An acidic, largely polar surface asks a binder to pair charges and satisfy exposed backbone, with little hydrophobic area to bury. That was the problem at this site on large ribosomal subunit protein uL1 from Methanobrevibacter smithii, where a loop lay between helices bearing carboxylates. Nothing here was measured: the complexes were predicted, and each outcome was judged from the computed interface.

Target: MTQEVLEAVKEAKEQSKPRNFTQSVDMIVNIRDLDVKKPENRFNEEVTLPNGRGKEVKIGVIADGELIVQAKDAGVALVINKADLEELGKDRKAAKKAANSVDFFIAQADMMPLVGRFLGPILGPRNKMPKPVPASIKLDPLLERLQSTVKVGIKQQPAIQIIVGSQDMSDEDLAENIETVLTVLDRHLDKGRNQIKSMFIKTTMGPIVRVI

Starting nanobody: EVQLVESGGGLVQPGGSLRLSCAASGFPFDYSLVSWVRQAPGKGLEWIGRINVVGRTRYNPSLKSLVTISRDNSKNTLYLQMNSLRAEDTATYYCAKGRKNSSSSSNKLAGLAYWGQGTTVTVSS

Predicted structure:
Amino acid sequence: MTQEVLEAVKEAKEQSKPRNFTQSVDMIVNIRDLDVKKPENRFNEEVTLPNGRGKEVKIGVIADGELIVQAKDAGVALVINKADLEELGKDRKAAKKAANSVDFFIAQADMMPLVGRFLGPILGPRNKMPKPVPASIKLDPLLERLQSTVKVGIKQQPAIQIIVGSQDMSDEDLAENIETVLTVLDRHLDKGRNQIKSMFIKTTMGPIVRVI
Amino acid sequence: EVQLVESGGGLVQPGGSLRLSCAASGFPFDYSLVSWVRQAPGKGLEWIGRINVVGRTRYNPSLKSLVTISRDNSKNTLYLQMNSLRAEDTATYYCAKGRKNSSSSSNKLAGLAYWGQGTTVTVSS
Repeated sequence: MTQEVLEAVKEAKEQSKPRNFTQSVDMIVNIRDLDVKKPENRFNEEVTLPNGRGKEVKIGVIADGELIVQAKDAGVALVINKADLEELGKDRKAAKKAANSVDFFIAQADMMPLVGRFLGPILGPRNKMPKPVPASIKLDPLLERLQSTVKVGIKQQPAIQIIVGSQDMSDEDLAENIETVLTVLDRHLDKGRNQIKSMFIKTTMGPIVRVI
Repeated sequence: EVQLVESGGGLVQPGGSLRLSCAASGFPFDYSLVSWVRQAPGKGLEWIGRINVVGRTRYNPSLKSLVTISRDNSKNTLYLQMNSLRAEDTATYYCAKGRKNSSSSSNKLAGLAYWGQGTTVTVSS
């Protein structure tokens, strides 16, 4: 498995056309024999990639009070207060644009009911429901931890697509990140890795390379 | 505030050993890739190596036989063990980490944004 993953990473990078930006490297896994209608077959787990993601993770913060001040001071990609949240609930096009502009959301915990109400239909299917945090948290350490964090989960389809790094990372570092995700999947699947129907690796704009 | 404070430098005889420490604070050390770099007097920066979140290391091939990098996440401390020291290992030794908004560190020196003040190692009879 590790050698096949390493070869596929090399091939995915080689098949990727040069661009004027650094591309992400994605892992796509399709799972057999999994009924996603059963709640016990769904999960969502935050996973720390041992070698990081290799490029900036854009974070959106949904908050009021002191926490929104911390978010602005930290220069996060998107800041949403209570009024903004309500306006996004009325404008699906704007809500979709906001969801697509960031990789990860954080929300003040007491605002989570409003987040669910106004942005749940947009964020839920995108696997971008915010990480709830207390209003008193020190935001900077959390923001830095999220730079190495991905969400691995199954909700509506027996498949995942996960960013596992960037094309600037060494092939070995990318392979280690991919194996870390596979270990998480193995833990959540009854038959482990034997339930993997297919697995592909690609850069953002590049063609897929089959591993399984 | 990110702080990296090196210690453990000093005078050591050729063939000796030394362990340097780097005390880290102001960032989530256990989620960060951290590095050692050195600078001999009058020379440029030389990347020594890096350790990732799970403790795996990469080394400058020319220094691999001389050094071992380790970390203790419970103490927020990075270590550099050096053995069989030679006069050419005389340098200021720095610990360093990448940018807060980027987790890439496959680029040896280019990705390092936060540096300690360094600790000086002198290898001399």

Numbering is sequential along each chain, not by an antibody scheme. Each design was built on the best so far, called the baseline.

The first design combined V53L, S103N and S104G. Binder V53 had contacted target P50, S103 had hydrogen-bonded to the backbone of target R53 and Q147, and S104 had rested on target G54. The set was predicted to boost binding and became the baseline. L53 kept the backbone hydrogen bond to target P50, N103 bonded to target S148, and G104 only grazed the surface. Glycine's flexibility may have helped CDR3 settle, though no mutation was isolated.

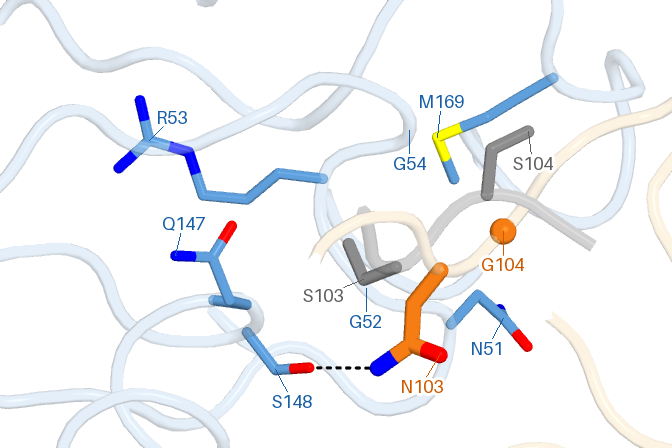
S103N and S104G, with old side chains gray, new ones orange, and target residues including G54, Q147 and S148 blue. Here and below, any dashes link polar atoms that lie close in one sampled model; some don't hold up in repeat predictions, and the text doesn't count them.

Next came Y31W, N101Y and G104H. Y31 had lain against target T48 and R145, and N101 against target E56. Predicted binding was essentially unchanged, so the baseline stayed. Y101 spread across target D140, L143, E144 and Q147, but binder K97 and K100 lost target E144, perhaps cancelling the gain.

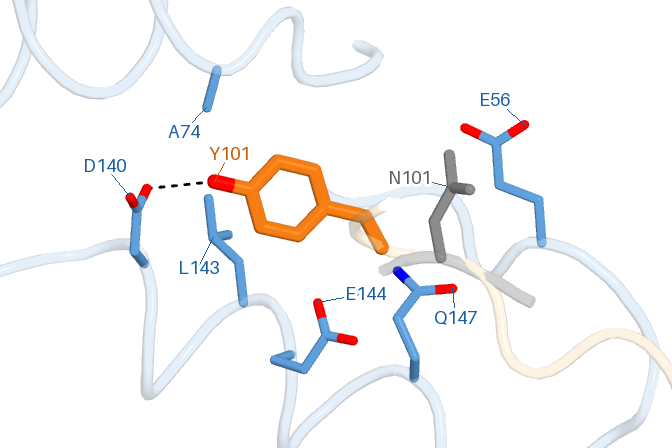
N101Y with target E56, D140, L143, E144 and Q147.

L33T and R50K, made with G104N, altered the leucine on target N51 and the arginine bonded to target N51 and D173. The design underperformed in silico and was dropped. K50 kept the salt bridge, but neither replacement held target N51, suggesting that charge alone was insufficient here.

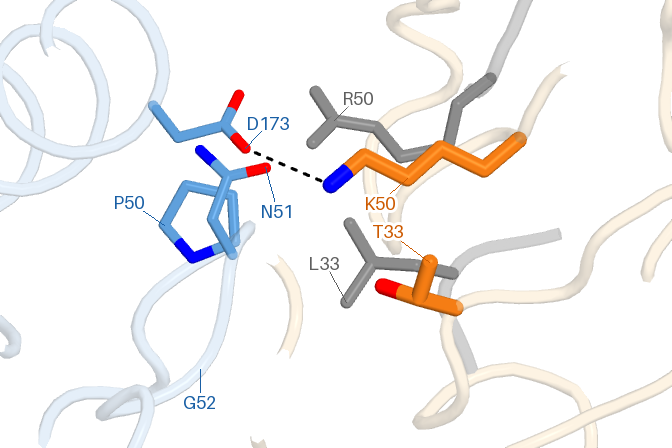
R50K and L33T with target P50, N51 and D173.

P28Y, V54S and S106W changed residues touching target E144, P50 and the D168–S170 stretch, respectively. They were predicted to be harmless but were not retained. Y28 extended to target D140 and P141, while S54 loosened and W106 had no stable partner, plausibly an even trade.

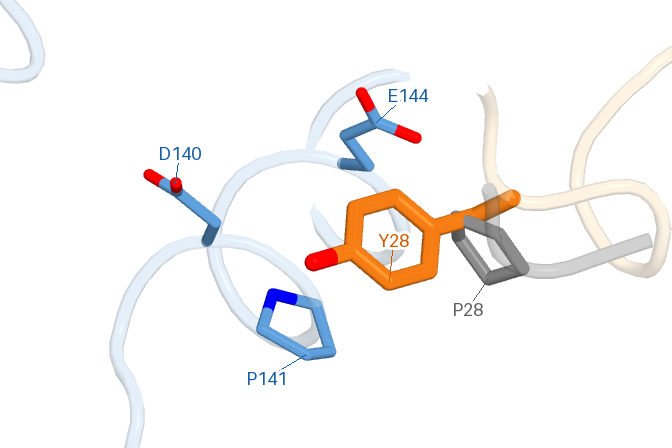
P28Y with target D140, P141 and E144.

N52K, V54Y and R56H all fell in CDR2. N52 had hydrogen-bonded to target N51 and E176, V54 had leaned on target P50, and R56 had paired with target E176. The mutations were predicted to weaken binding severely and were discarded. No reliable pose emerged, so crowding of the target loop by larger side chains was only a possible cause.

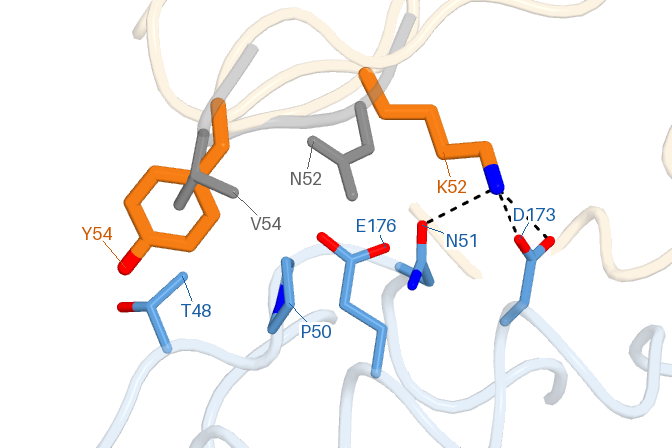
N52K and V54Y with target P50, N51, D173 and E176.

D30E, R56S and S106A replaced an unengaged aspartate, the arginine on target E176 and the serine bonded to target D168's backbone. The design matched the baseline in silico without displacing it. A106 lost contact, but S56 hydrogen-bonded to target E176 and binder R58 gained a salt bridge to target E172, which may have compensated.

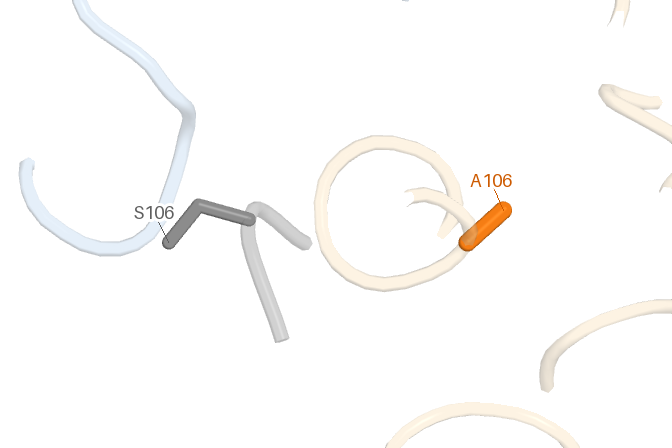
S106A, with the old binder overlaid on the new pose and no target residue close enough to draw.

Y31S, K100H and N103D affected the tyrosine on target T48 and R145, the lysine on target E144 and the asparagine bonded to target S148. They were predicted to diminish binding greatly and were rejected. S31 and H100 found hydrogen bonds, but D103 sat near target D173. Repulsion between carboxylates and lost aromatic packing were both plausible causes.

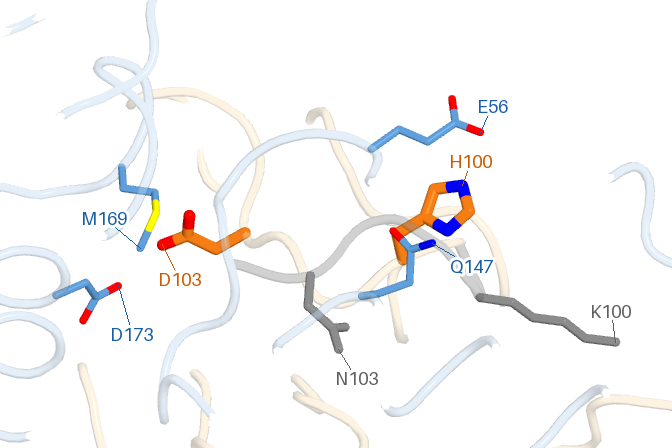
N103D and K100H with target E56, Q147 and D173, the old binder overlaid on the new pose.

Of the residues changed by P28T, N107Y and L109I, only the proline had a steady partner, target E144. This combination was predicted to strengthen binding and was carried forward. T28 hydrogen-bonded to that glutamate through both backbone and side chain, and Y107 met target D168. Threonine supplies an amide hydrogen and a hydroxyl that proline lacks, which may have contributed.

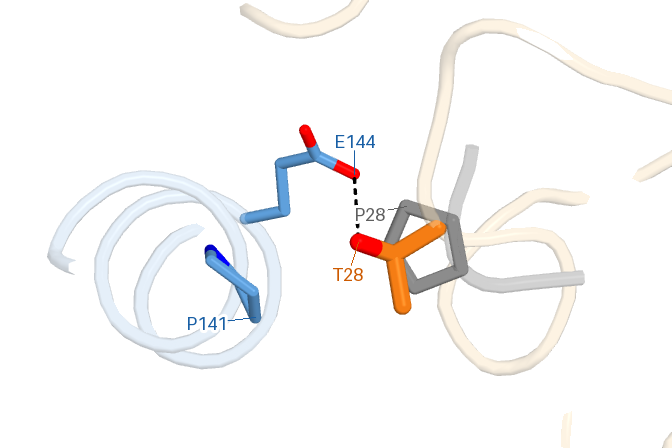
P28T with target P141 and E144.

V34I, T57A and K108R involved residues with no lasting target contact. The design outperformed the baseline in silico and replaced it. The new residues were equally unengaged, so the contacts did not explain the gain.

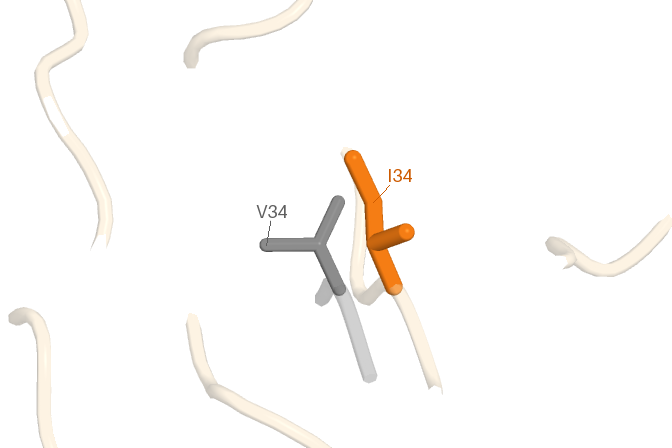
V34I, with no target residue close enough to draw.

N101S, S106A and Y107D followed. N101 had rested on target E56, while the other two had skimmed target D168. The set was predicted to be neutral and was not kept. A106 made a backbone hydrogen bond to target D168 and lay against target M169 and S170, possibly offsetting looser contact at binder positions 101 and 107.

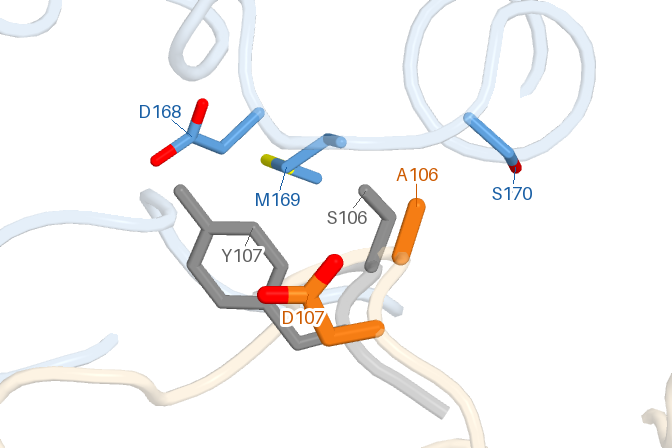
S106A and Y107D with target D168, M169 and S170.

L33H, N101P and S106W changed the residues on target N51 and E56, plus the lightly engaged serine. They were predicted to be very harmful, and the baseline stood. H33 and W106 both met target N51 and P101 moved to target Q147, while binder R58 lost target E172. Added bulk at the loop, or proline's rigidity, may have shifted the fit.

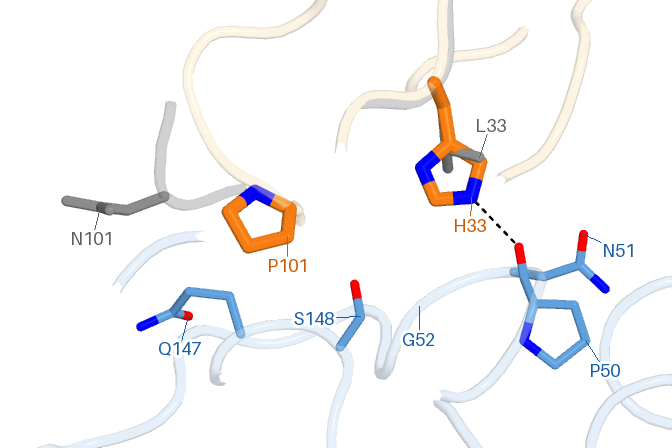
N101P and L33H with target P50, N51 and Q147, the old binder overlaid on the new pose.

T28K, R58N and G104N replaced the threonine bonded to target E144, the arginine engaging target E172, D173 and E176, and the glycine near target G54. Computed binding held level, leaving the baseline in place. K28 kept the backbone bond, N58 hydrogen-bonded to target D173, and N104 to target G54 and D168. These bonds may have made up for the lost salt bridges.

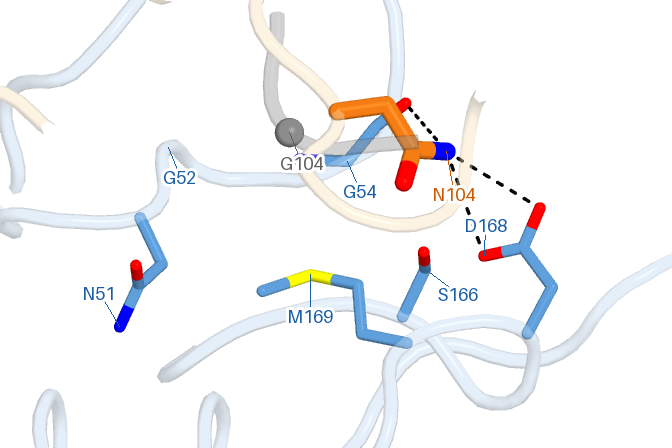
G104N with target N51, G54 and D168.

F27Y, N52L and G104L altered two marginal contacts and the asparagine linking target N51 and E176. The design underperformed badly in silico and was set aside, with no dependable pose. Leucine's side chain cannot hydrogen-bond, and the similar result for the design containing N52K pointed to position 52 without isolating it.

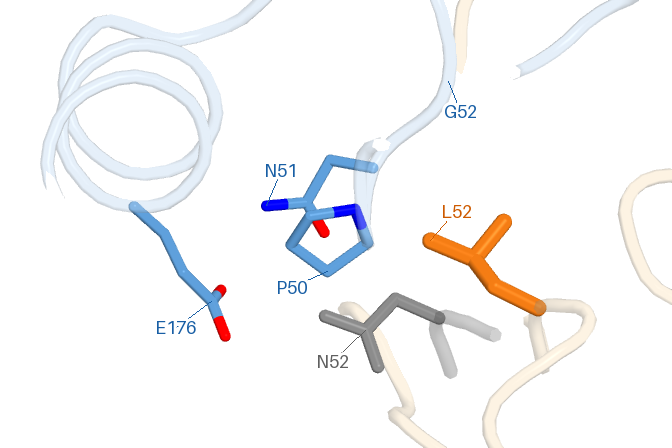
N52L with target P50, N51 and E176.

Y31H, S102H and S106R changed the tyrosine on target E144 and R145 and serines brushing target Q147 and D168. They were predicted to weaken binding and were not adopted. H31 retained only target R145, and R106 covered target D168–S170 but approached target K13. The smaller ring, charge repulsion or binder N103's lost bond to target S148 could each have mattered.

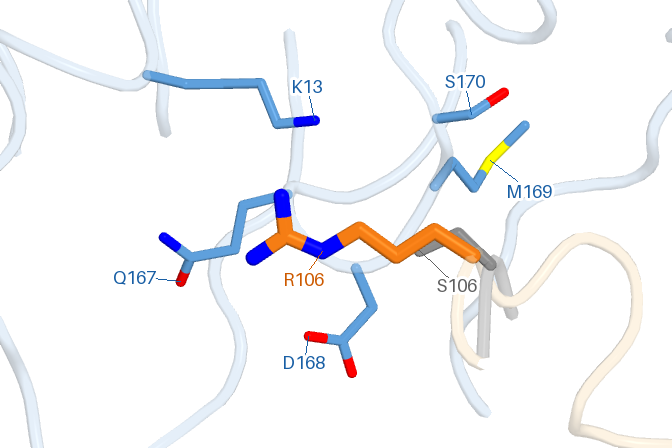
S106R with target K13, D168, M169 and S170.

R56T, N101S and S106A replaced the arginine paired with target E176, the asparagine on target E56 and the serine near target D168. The design was predicted to be slightly harmful and was passed over. T56 still hydrogen-bonded to target E176 and S101 reached target Q147, but binder N103 lost its bonds to target G54 and S148. Since an earlier design had tolerated losing R56, this CDR3 rearrangement seemed the likelier cost.

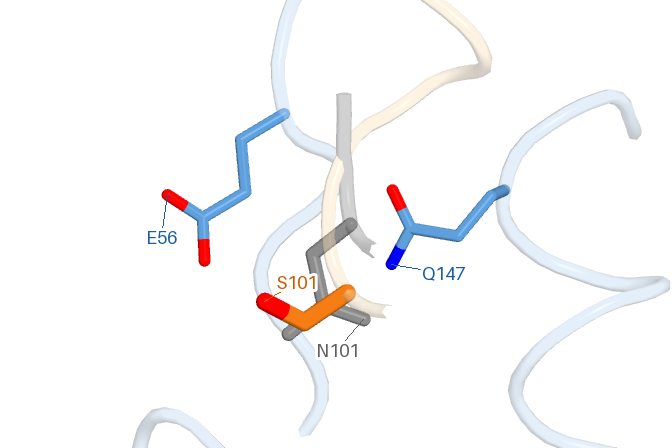
N101S with target E56 and Q147.

L33V, L53V and Y107N shortened side chains lying on target N51, on target P50 and near target D168. They were predicted to diminish binding sharply, and no trustworthy pose resulted. Valine had served at position 53 in the starting nanobody and Y107 had proved replaceable, making L33V the leading suspect.

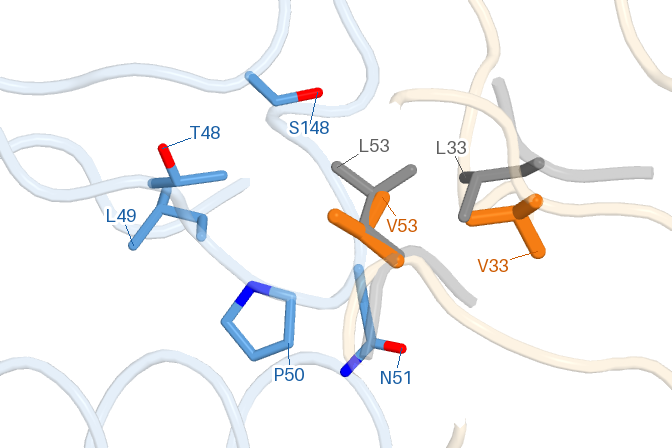
L53V and L33V with target T48, P50 and N51.

The best design was the baseline established by V34I, T57A and K108R, which also carried P28T, V53L, S103N, S104G, N107Y and L109I. It far outperformed the start in silico, although its predicted interface was only moderately confident.

Final nanobody: EVQLVESGGGLVQPGGSLRLSCAASGFTFDYSLISWVRQAPGKGLEWIGRINLVGRARYNPSLKSLVTISRDNSKNTLYLQMNSLRAEDTATYYCAKGRKNSNGSSYRIAGLAYWGQGTTVTVSS

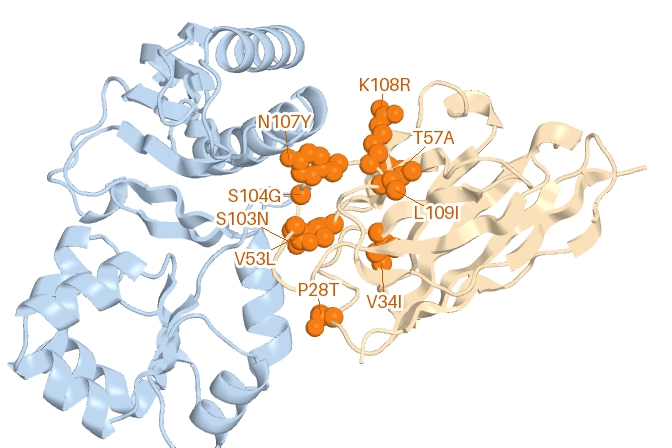
The final complex, with the target pale blue, the binder pale orange and the mutated side chains as orange spheres.

Because mutations came in groups, preferences at single positions remained inferences. At the target's P50–N51 loop, the predictions favored binder L33, a hydrogen-bonding N52 and aliphatic packing from position 53. Binder R50, R56 and R58 complemented the acidic helix carrying target D173 and E176, although neutral hydrogen-bonding residues were tolerated at 56 and 58. Against target E144 and R145, the models favored hydrogen-bond donors at binder position 28 and a large aromatic ring at 31, while a neutral N103 tied CDR3 to target G54 and S148. They disfavored designs that replaced binder L33 or N52, shrank Y31, or put like charges together, as with binder D103 near target D173 or binder R106 near target K13.